Minibinder replacements against RNA polymerase subunit Rpo5

The starting design is an 85-residue minibinder that rests its second and third helices against its target, DNA-directed RNA polymerase subunit Rpo5 from Candidatus Lokiarchaeota. All structures and effects on binding described here come from computation rather than experiment.

Target sequence: MDILLHEIVPKHKILTKAETEELLKKYSIKLLNLPRIFSDDPVVEMIGARYGDVIRIIRKSGTMVKEVESYRFVMKGKRVR

Starting design: GEKEKILILEKSVDLAWKLVIIQRERVRNGLKLSDKIIDIIEDLGDYIVDTLEEIKDPKKKKKIENKFEDGLYLFVGVREEYDNQ

A model of the two together, with the target as the first chain:
């Protein structure tokens, strides 16, 4: 098994406000239609994302030609209250 | 009913806006962001989003969504302004 040399780690980027607006316009969606990620998620903490940020996740499929993009809207996630 | 939820949502968005403006004034007067105000804004934000999913009136829903999104962009901008000081 190839181990660490073929690490498949999704790339994460915090979108700017301009990039977020372009994304929403391109797909004719609202910010609130994005799937959510919570501020205590390890990825959110690792990249320094905060409440209200939009994160772009790029997952490679083992080749440089094929990438899958997905997006998340950062929320607090207090469900128990 | 739905009319009561819409009224509460509108008041919640209005409150969130006021709290963000208070934070902006704090930053512009050289003060720290208040963590308590941030917590309230974030709790209101989660409530607003979850409750909007229950709203069936498309015109009211869209109006509230737009106002909330504008307020969120202001919130993020105030935070950035503070970070750059």
């Amino acid at each position: 098994m190839d181990i660490l040399l073929h690490e498949i780690v999704p790339k994460h980027k915090i979108l700017t406000k301009a990039e977020t607006e372009e994304l929403l316009k391109k797909y004719s969606i609202k910010l609130l239609n994005l799937p959510r990620i919570f501020s205590d998620d390890p990825v959110v903490e690792m990249i320094g994302a905060r409440y209200g940020d939009v994160i772009r996740i790029i997952r490679k499929s083992g080749t440089m030609v094929k990438e899958v993009e997905s997006y998340r809207f950062v929320m607090k996630g207090k469900r128990v209250r | 009913g739905e009319k009561e939820k819409i009224l509460i949502l509108e008041k919640s968005v209005d409150l969130a806006w006021k709290l963000v403006i208070i934070q902006r004034e704090r930053v512009r007067n050289g003060l720290k962001l208040s963590d308590k105000i941030i917590d309230i804004i974030e709790d209101l934000g989660d409530y607003i989003v979850d409750t909007l999913e229950e709203i069936k009136d498309p015109k009211k829903k869209k109006k509230i969504e737009n106002k909330f999104e504008d307020g969120l962009y202001l919130f993020v901008g105030v935070r950035e302004e503070y970070d750059n000081q």

On binder helix 2, Asp39 and Asp43 form salt bridges with target Lys76, while Asp50 and Glu53 pair with target Arg36. On helix 3, Leu72 lies against target Leu31, Tyr51, Gly52 and Phe73, and binder Arg79 and Asp83 reach target Asp53 and Arg50, respectively. Each candidate is made from and compared with the reference, the best design so far.

Candidate 1. What follows from L72V, which shortens a nonpolar side chain on helix 3? Result: It is predicted to improve binding greatly and becomes the reference. Val72 keeps leucine's contacts with target Leu31, Gly52 and Phe73 but leaves Tyr51. Binder Phe68 now reaches target Phe73, and binder Tyr73 meets target Glu21, suggesting that the smaller residue lets the helix settle more snugly.

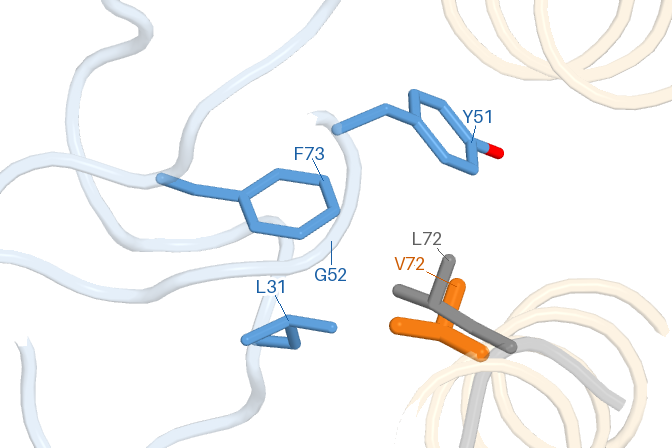
L72V beside target Leu31, Tyr51, Gly52 and Phe73, with the old side chain gray, the new one orange and target residues blue. Throughout, dashed lines are the polar contacts of just the one model drawn; the text follows the consensus of the predictions, so the two can differ.

Candidate 2. How does K62N, on helix 3, fare? Result: The replacement is predicted to be harmless but no help, so the reference stays. Lys62 has no lasting target contact, whereas Asn62 hydrogen-bonds to target Lys30. That bond may be worth little more than the bonds to water it replaces.

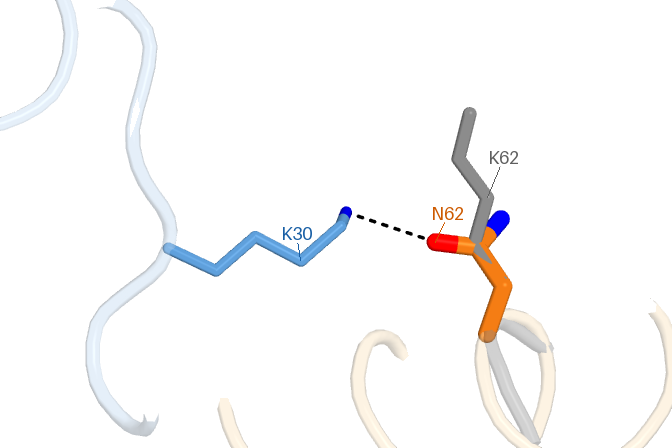
K62N with target Lys30.

Candidate 3. What happens when V49Y on helix 2 is combined with D83E on helix 3? Result: The pair is predicted to strengthen binding, and both replacements enter the reference. Tyr49 retains valine's packing against target Leu32, Arg36 and Met75 and adds a hydrogen bond to the backbone of target Leu34. Glu83 preserves the salt bridge to target Arg50, while binder Glu53 loses its bridge to Arg36. The new hydrogen bond may help, but this candidate cannot separate the two replacements.

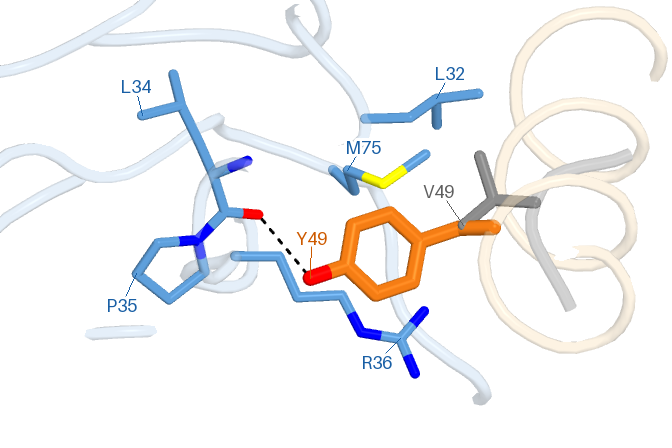
V49Y among target Leu32, Leu34, Arg36 and Met75.

Candidate 4. What is the effect of F75I with R79N, both on helix 3? Result: They are predicted to be severely damaging and are dropped. In the reference, Phe75 rests on target Tyr51, while Arg79 bonds to that residue's backbone and pairs with target Asp53. The candidate cannot be placed reliably on the target, so the loss of these contacts is only a possible cause.

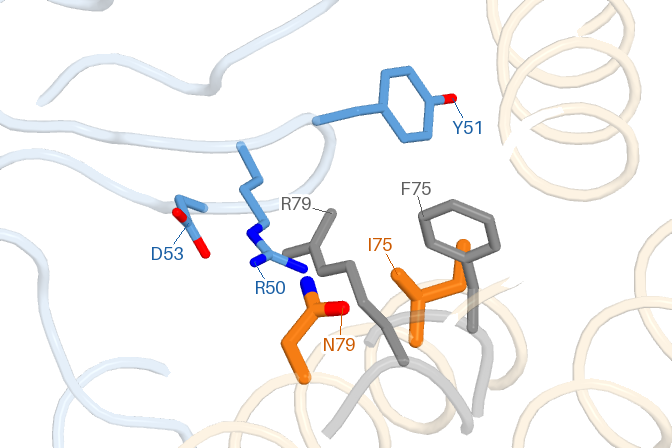
R79N and F75I with target Arg50, Tyr51 and Asp53.

Candidate 5. How does helix 2 respond to D39H and D50A? Result: This candidate comes out far behind in the prediction, leaving the reference unchanged. Position 39 only grazes target Lys76 before and after, but Ala50 gives up aspartate's salt bridges to target Arg36 and Lys78. Removing acids beside a basic surface is a plausible cost, though neither replacement is tested alone.

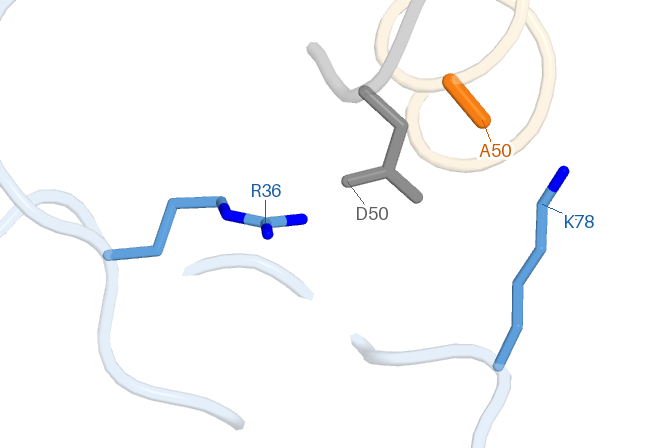
D50A with target Arg36 and Lys78.

Candidate 6. What does Y49V do, restoring valine while Glu83 stays? Result: It is predicted to weaken binding, so the reference keeps Tyr49. Valine still touches target Leu32, Arg36 and Met75, and binder Glu53 regains its salt bridge, but the bond to the target Leu34 backbone disappears. Binder Glu65 also leaves target Lys30 and Asn33. In this setting, the contacts that come with tyrosine appear to be worth more.

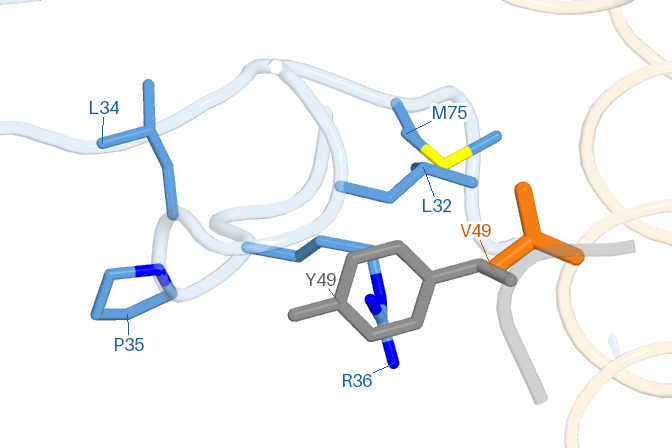
Y49V among target Leu32, Leu34, Arg36 and Met75.

Candidate 7. Where do F75Q and R79Y leave the design? Result: Together they are predicted to impair binding greatly, and neither is kept. Gln75 loses the packing on target Tyr51. Tyr79 still lies against target Arg50 but lacks arginine's salt bridge to Asp53 and its bond to the Tyr51 backbone. Either replacement could contribute to the decline.

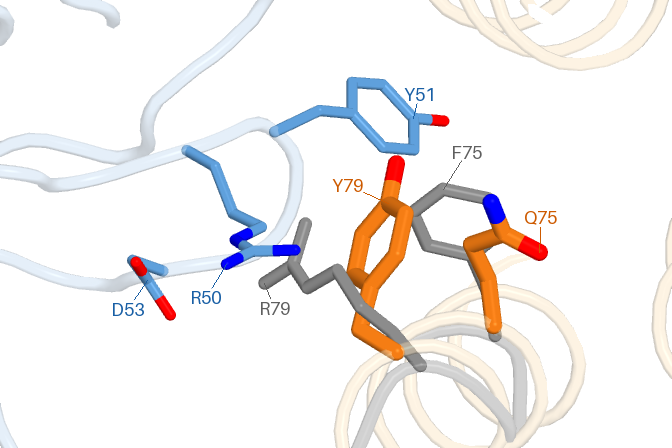
R79Y and F75Q with target Arg50, Tyr51 and Asp53.

Candidate 8. What comes of E69H with E83D on helix 3? Result: The combination is predicted to be very harmful, and the reference holds. Asp83 still pairs with target Arg50. His69 touches target Leu31 but loses glutamate's hydrogen bond to that residue's backbone and its salt bridge to target Lys30. The contacts point toward position 69 without isolating it.

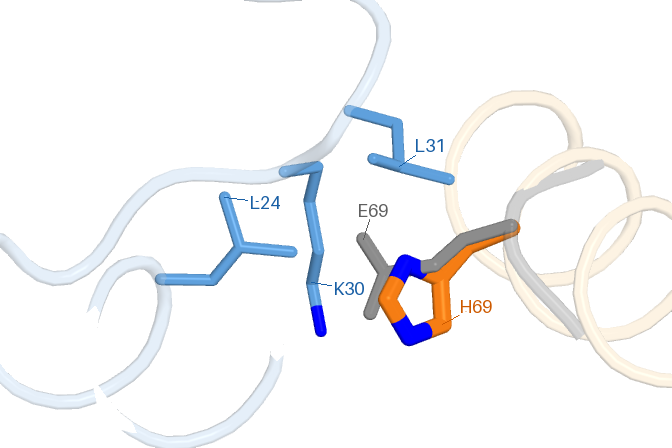
E69H near target Leu24, Lys30 and Leu31.

Candidate 9. How do E69T and Y73L, a helical turn apart, compare with the reference? Result: They are predicted to be tolerated, with no clear gain, and are not adopted. Thr69 gives up the salt bridge to target Lys30 but keeps the bond to the Leu31 backbone, which may be the more important contact. Leu73 rests on target Thr20, whereas tyrosine touches Lys17 and Glu21.

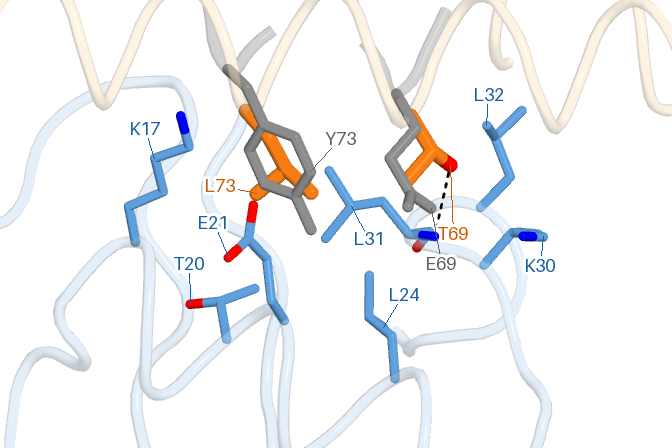
E69T and Y73L with target Lys17, Thr20, Glu21, Lys30 and Leu31.

Candidate 10. What if helix 2 carries D39Y and E42V? Result: The pair is predicted to weaken binding sharply and is set aside. Tyr39 loses a marginal contact with target Lys76, while Val42 still meets target Tyr51 and Lys76. Elsewhere, binder Tyr49 loses its bond to the target backbone. The local contacts explain little of so large a drop, though less negative charge near Lys76 may matter.

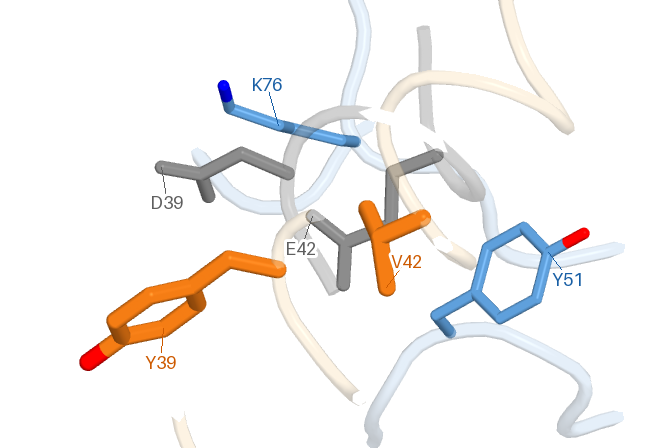
E42V and D39Y with target Tyr51 and Lys76.

Candidate 11. How does D46Q on helix 2 perform alongside R79Y? Result: This candidate falls far behind in the prediction and is not retained. Asp46 lies against the target loop at Lys76 and Gly77 and bonds to the Gly77 backbone, whereas Gln46 bonds to target Arg36 instead. Tyr79 again lacks the links to target Tyr51 and Asp53. Both helices thus seem to lose a polar anchor.

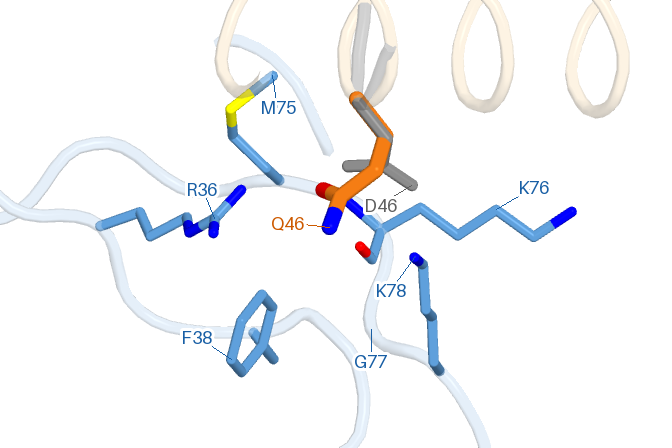
D46Q near target Arg36, Met75, Lys76 and Gly77.

Candidate 12. What happens when Y49V and Y73L are made together? Result: The pair is predicted to be advantageous and forms the new reference. Val49 keeps its packing but loses the bond to target Leu34, and target Arg36 pairs with binder Glu53 in place of Asp50. Leu73 moves to target Thr20, while binder Val76 and Glu80 gain contacts with target Lys17. Since Y49V alone is unfavorable, Leu73 probably supplies the benefit, perhaps by letting its neighbors approach. Candidate 9 gains similar contacts without advancing, however, so the benefit seems to depend on context.

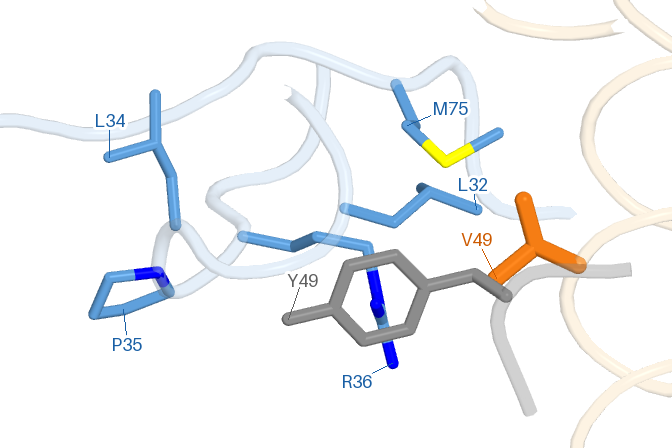
Y49V beside target Leu32, Leu34, Arg36 and Met75.

Candidate 13. What does F75V do on its own? Result: It is predicted to leave binding about the same, and Phe75 stays. Valine only brushes target Tyr51, where phenylalanine packs against it. The ring therefore seems dispensable, which shifts suspicion in candidates 4 and 7 toward the loss of binder Arg79.

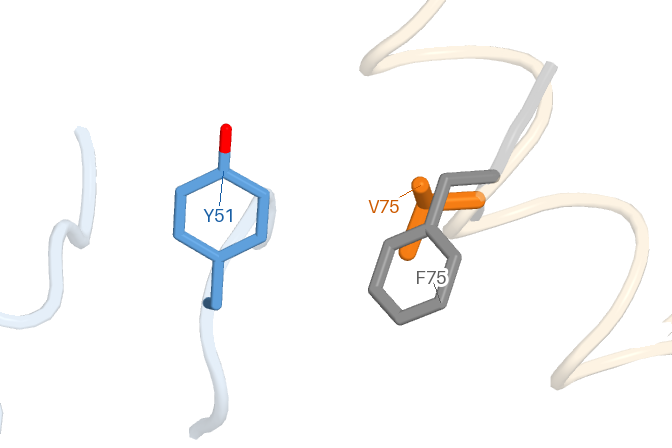
F75V with target Tyr51.

Candidate 14. How does the nonpolar replacement E69L fare? Result: It is predicted to impair binding and is discarded. Leu69 lies against target Leu31 and Leu32, but its side chain can neither pair with Lys30 nor bond to the Leu31 backbone. Binder Phe68 also loses contact with target Leu32. Nonpolar packing apparently cannot make up for the polar contacts here.

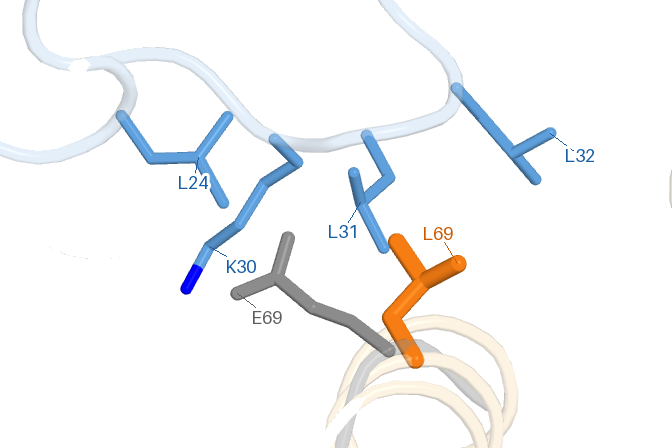
E69L near target Leu24, Lys30, Leu31 and Leu32.

Candidate 15. What follows from the neighboring replacements R79T and E80D? Result: They are predicted to be harmful, so the reference stands. Thr79 scarcely reaches target Arg50 and loses the links to Tyr51 and Asp53. Asp80 keeps the bond to the target Lys17 backbone but lacks glutamate's packing on Thr16 and Lys17. Shorter reach could be costly at either position.

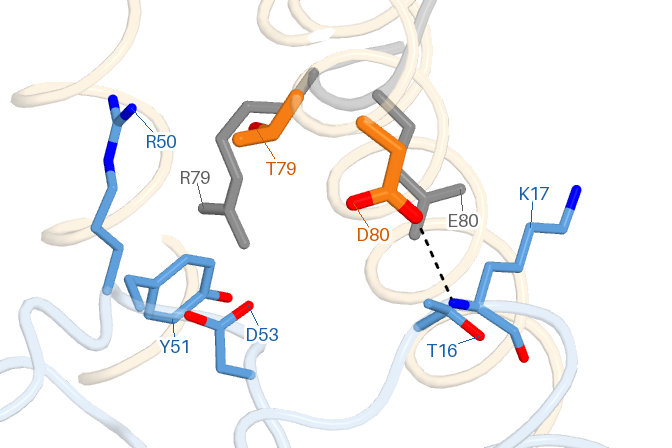
R79T and E80D with target Thr16, Lys17, Arg50, Tyr51 and Asp53.

Candidate 16. What is the effect of E69S? Result: Serine is predicted to be tolerated without advantage, and Glu69 remains. Ser69 keeps the packing on target Lys30 and Leu31 and the bond to the Leu31 backbone, while binder Asp70 takes over the salt bridge to Lys30. Together with the threonine, histidine and leucine variants, this suggests that the backbone bond matters more than charge at position 69.

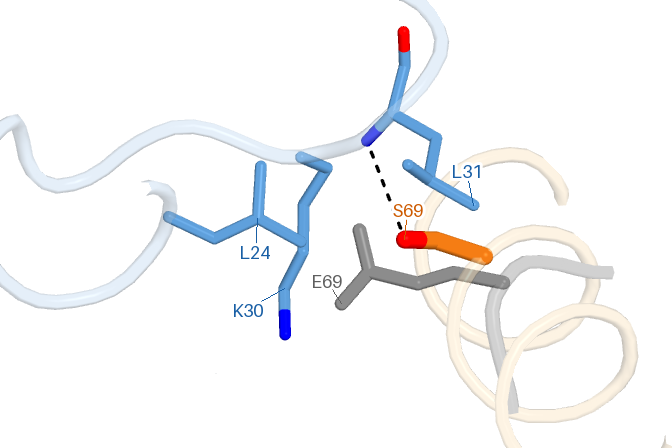
E69S near target Leu24, Lys30 and Leu31.

Candidate 17. How does I41R on helix 2 combine with R79S? Result: The pair is predicted to be highly damaging and is not kept. Arg41 lies against target Tyr51, which isoleucine only skims, but Ser79 loses the bonds to target Tyr51 and Asp53. Binder Phe75 also leaves Tyr51. The result fits a need for Arg79, although a cost from Arg41 cannot be excluded.

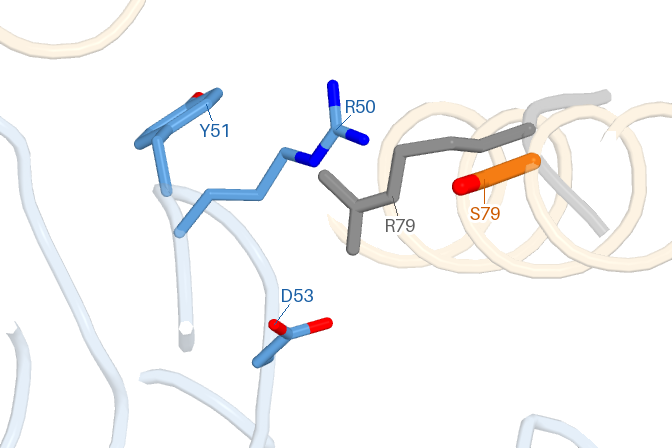
R79S with target Arg50, Tyr51 and Asp53.

The best design overall is candidate 12, which comes out far ahead of the start in the prediction and has a confidently modelled interface. It carries L72V, Y73L and D83E, with position 49 back at valine.

Final design: GEKEKILILEKSVDLAWKLVIIQRERVRNGLKLSDKIIDIIEDLGDYIVDTLEEIKDPKKKKKIENKFEDGVLLFVGVREEYENQ

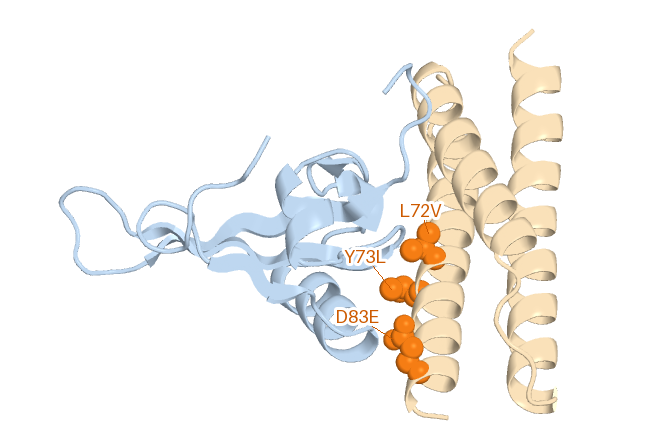
The final complex, with the target pale blue, the binder pale orange and the side chains that differ from the start as orange spheres.

Against this target, the predictions favor compact nonpolar residues in the middle of binder helix 3: most clearly Val72 against target Leu31, Gly52 and Phe73, and also Leu73 against target Thr20 when paired with binder Val49. Position 49 covers target Leu32 and Met75, with tyrosine preferred while the binder has Tyr73. Binder position 69 suits a side chain that can hydrogen-bond to the target Leu31 backbone, such as glutamate, serine or threonine, and position 75 accepts valine as well as phenylalanine.

Around this center, the predictions favor binder Arg79 reaching target Tyr51 and Asp53, Glu80 beside target Lys17, and an acid at 83 facing target Arg50. They also favor an acidic helix 2 opposite target Arg36 and Lys76. The changes to avoid are losing the hydrogen bond at 69, replacing Arg79, and removing acids at 39, 42, 46 and 50, although the evidence for the last two comes only from paired replacements.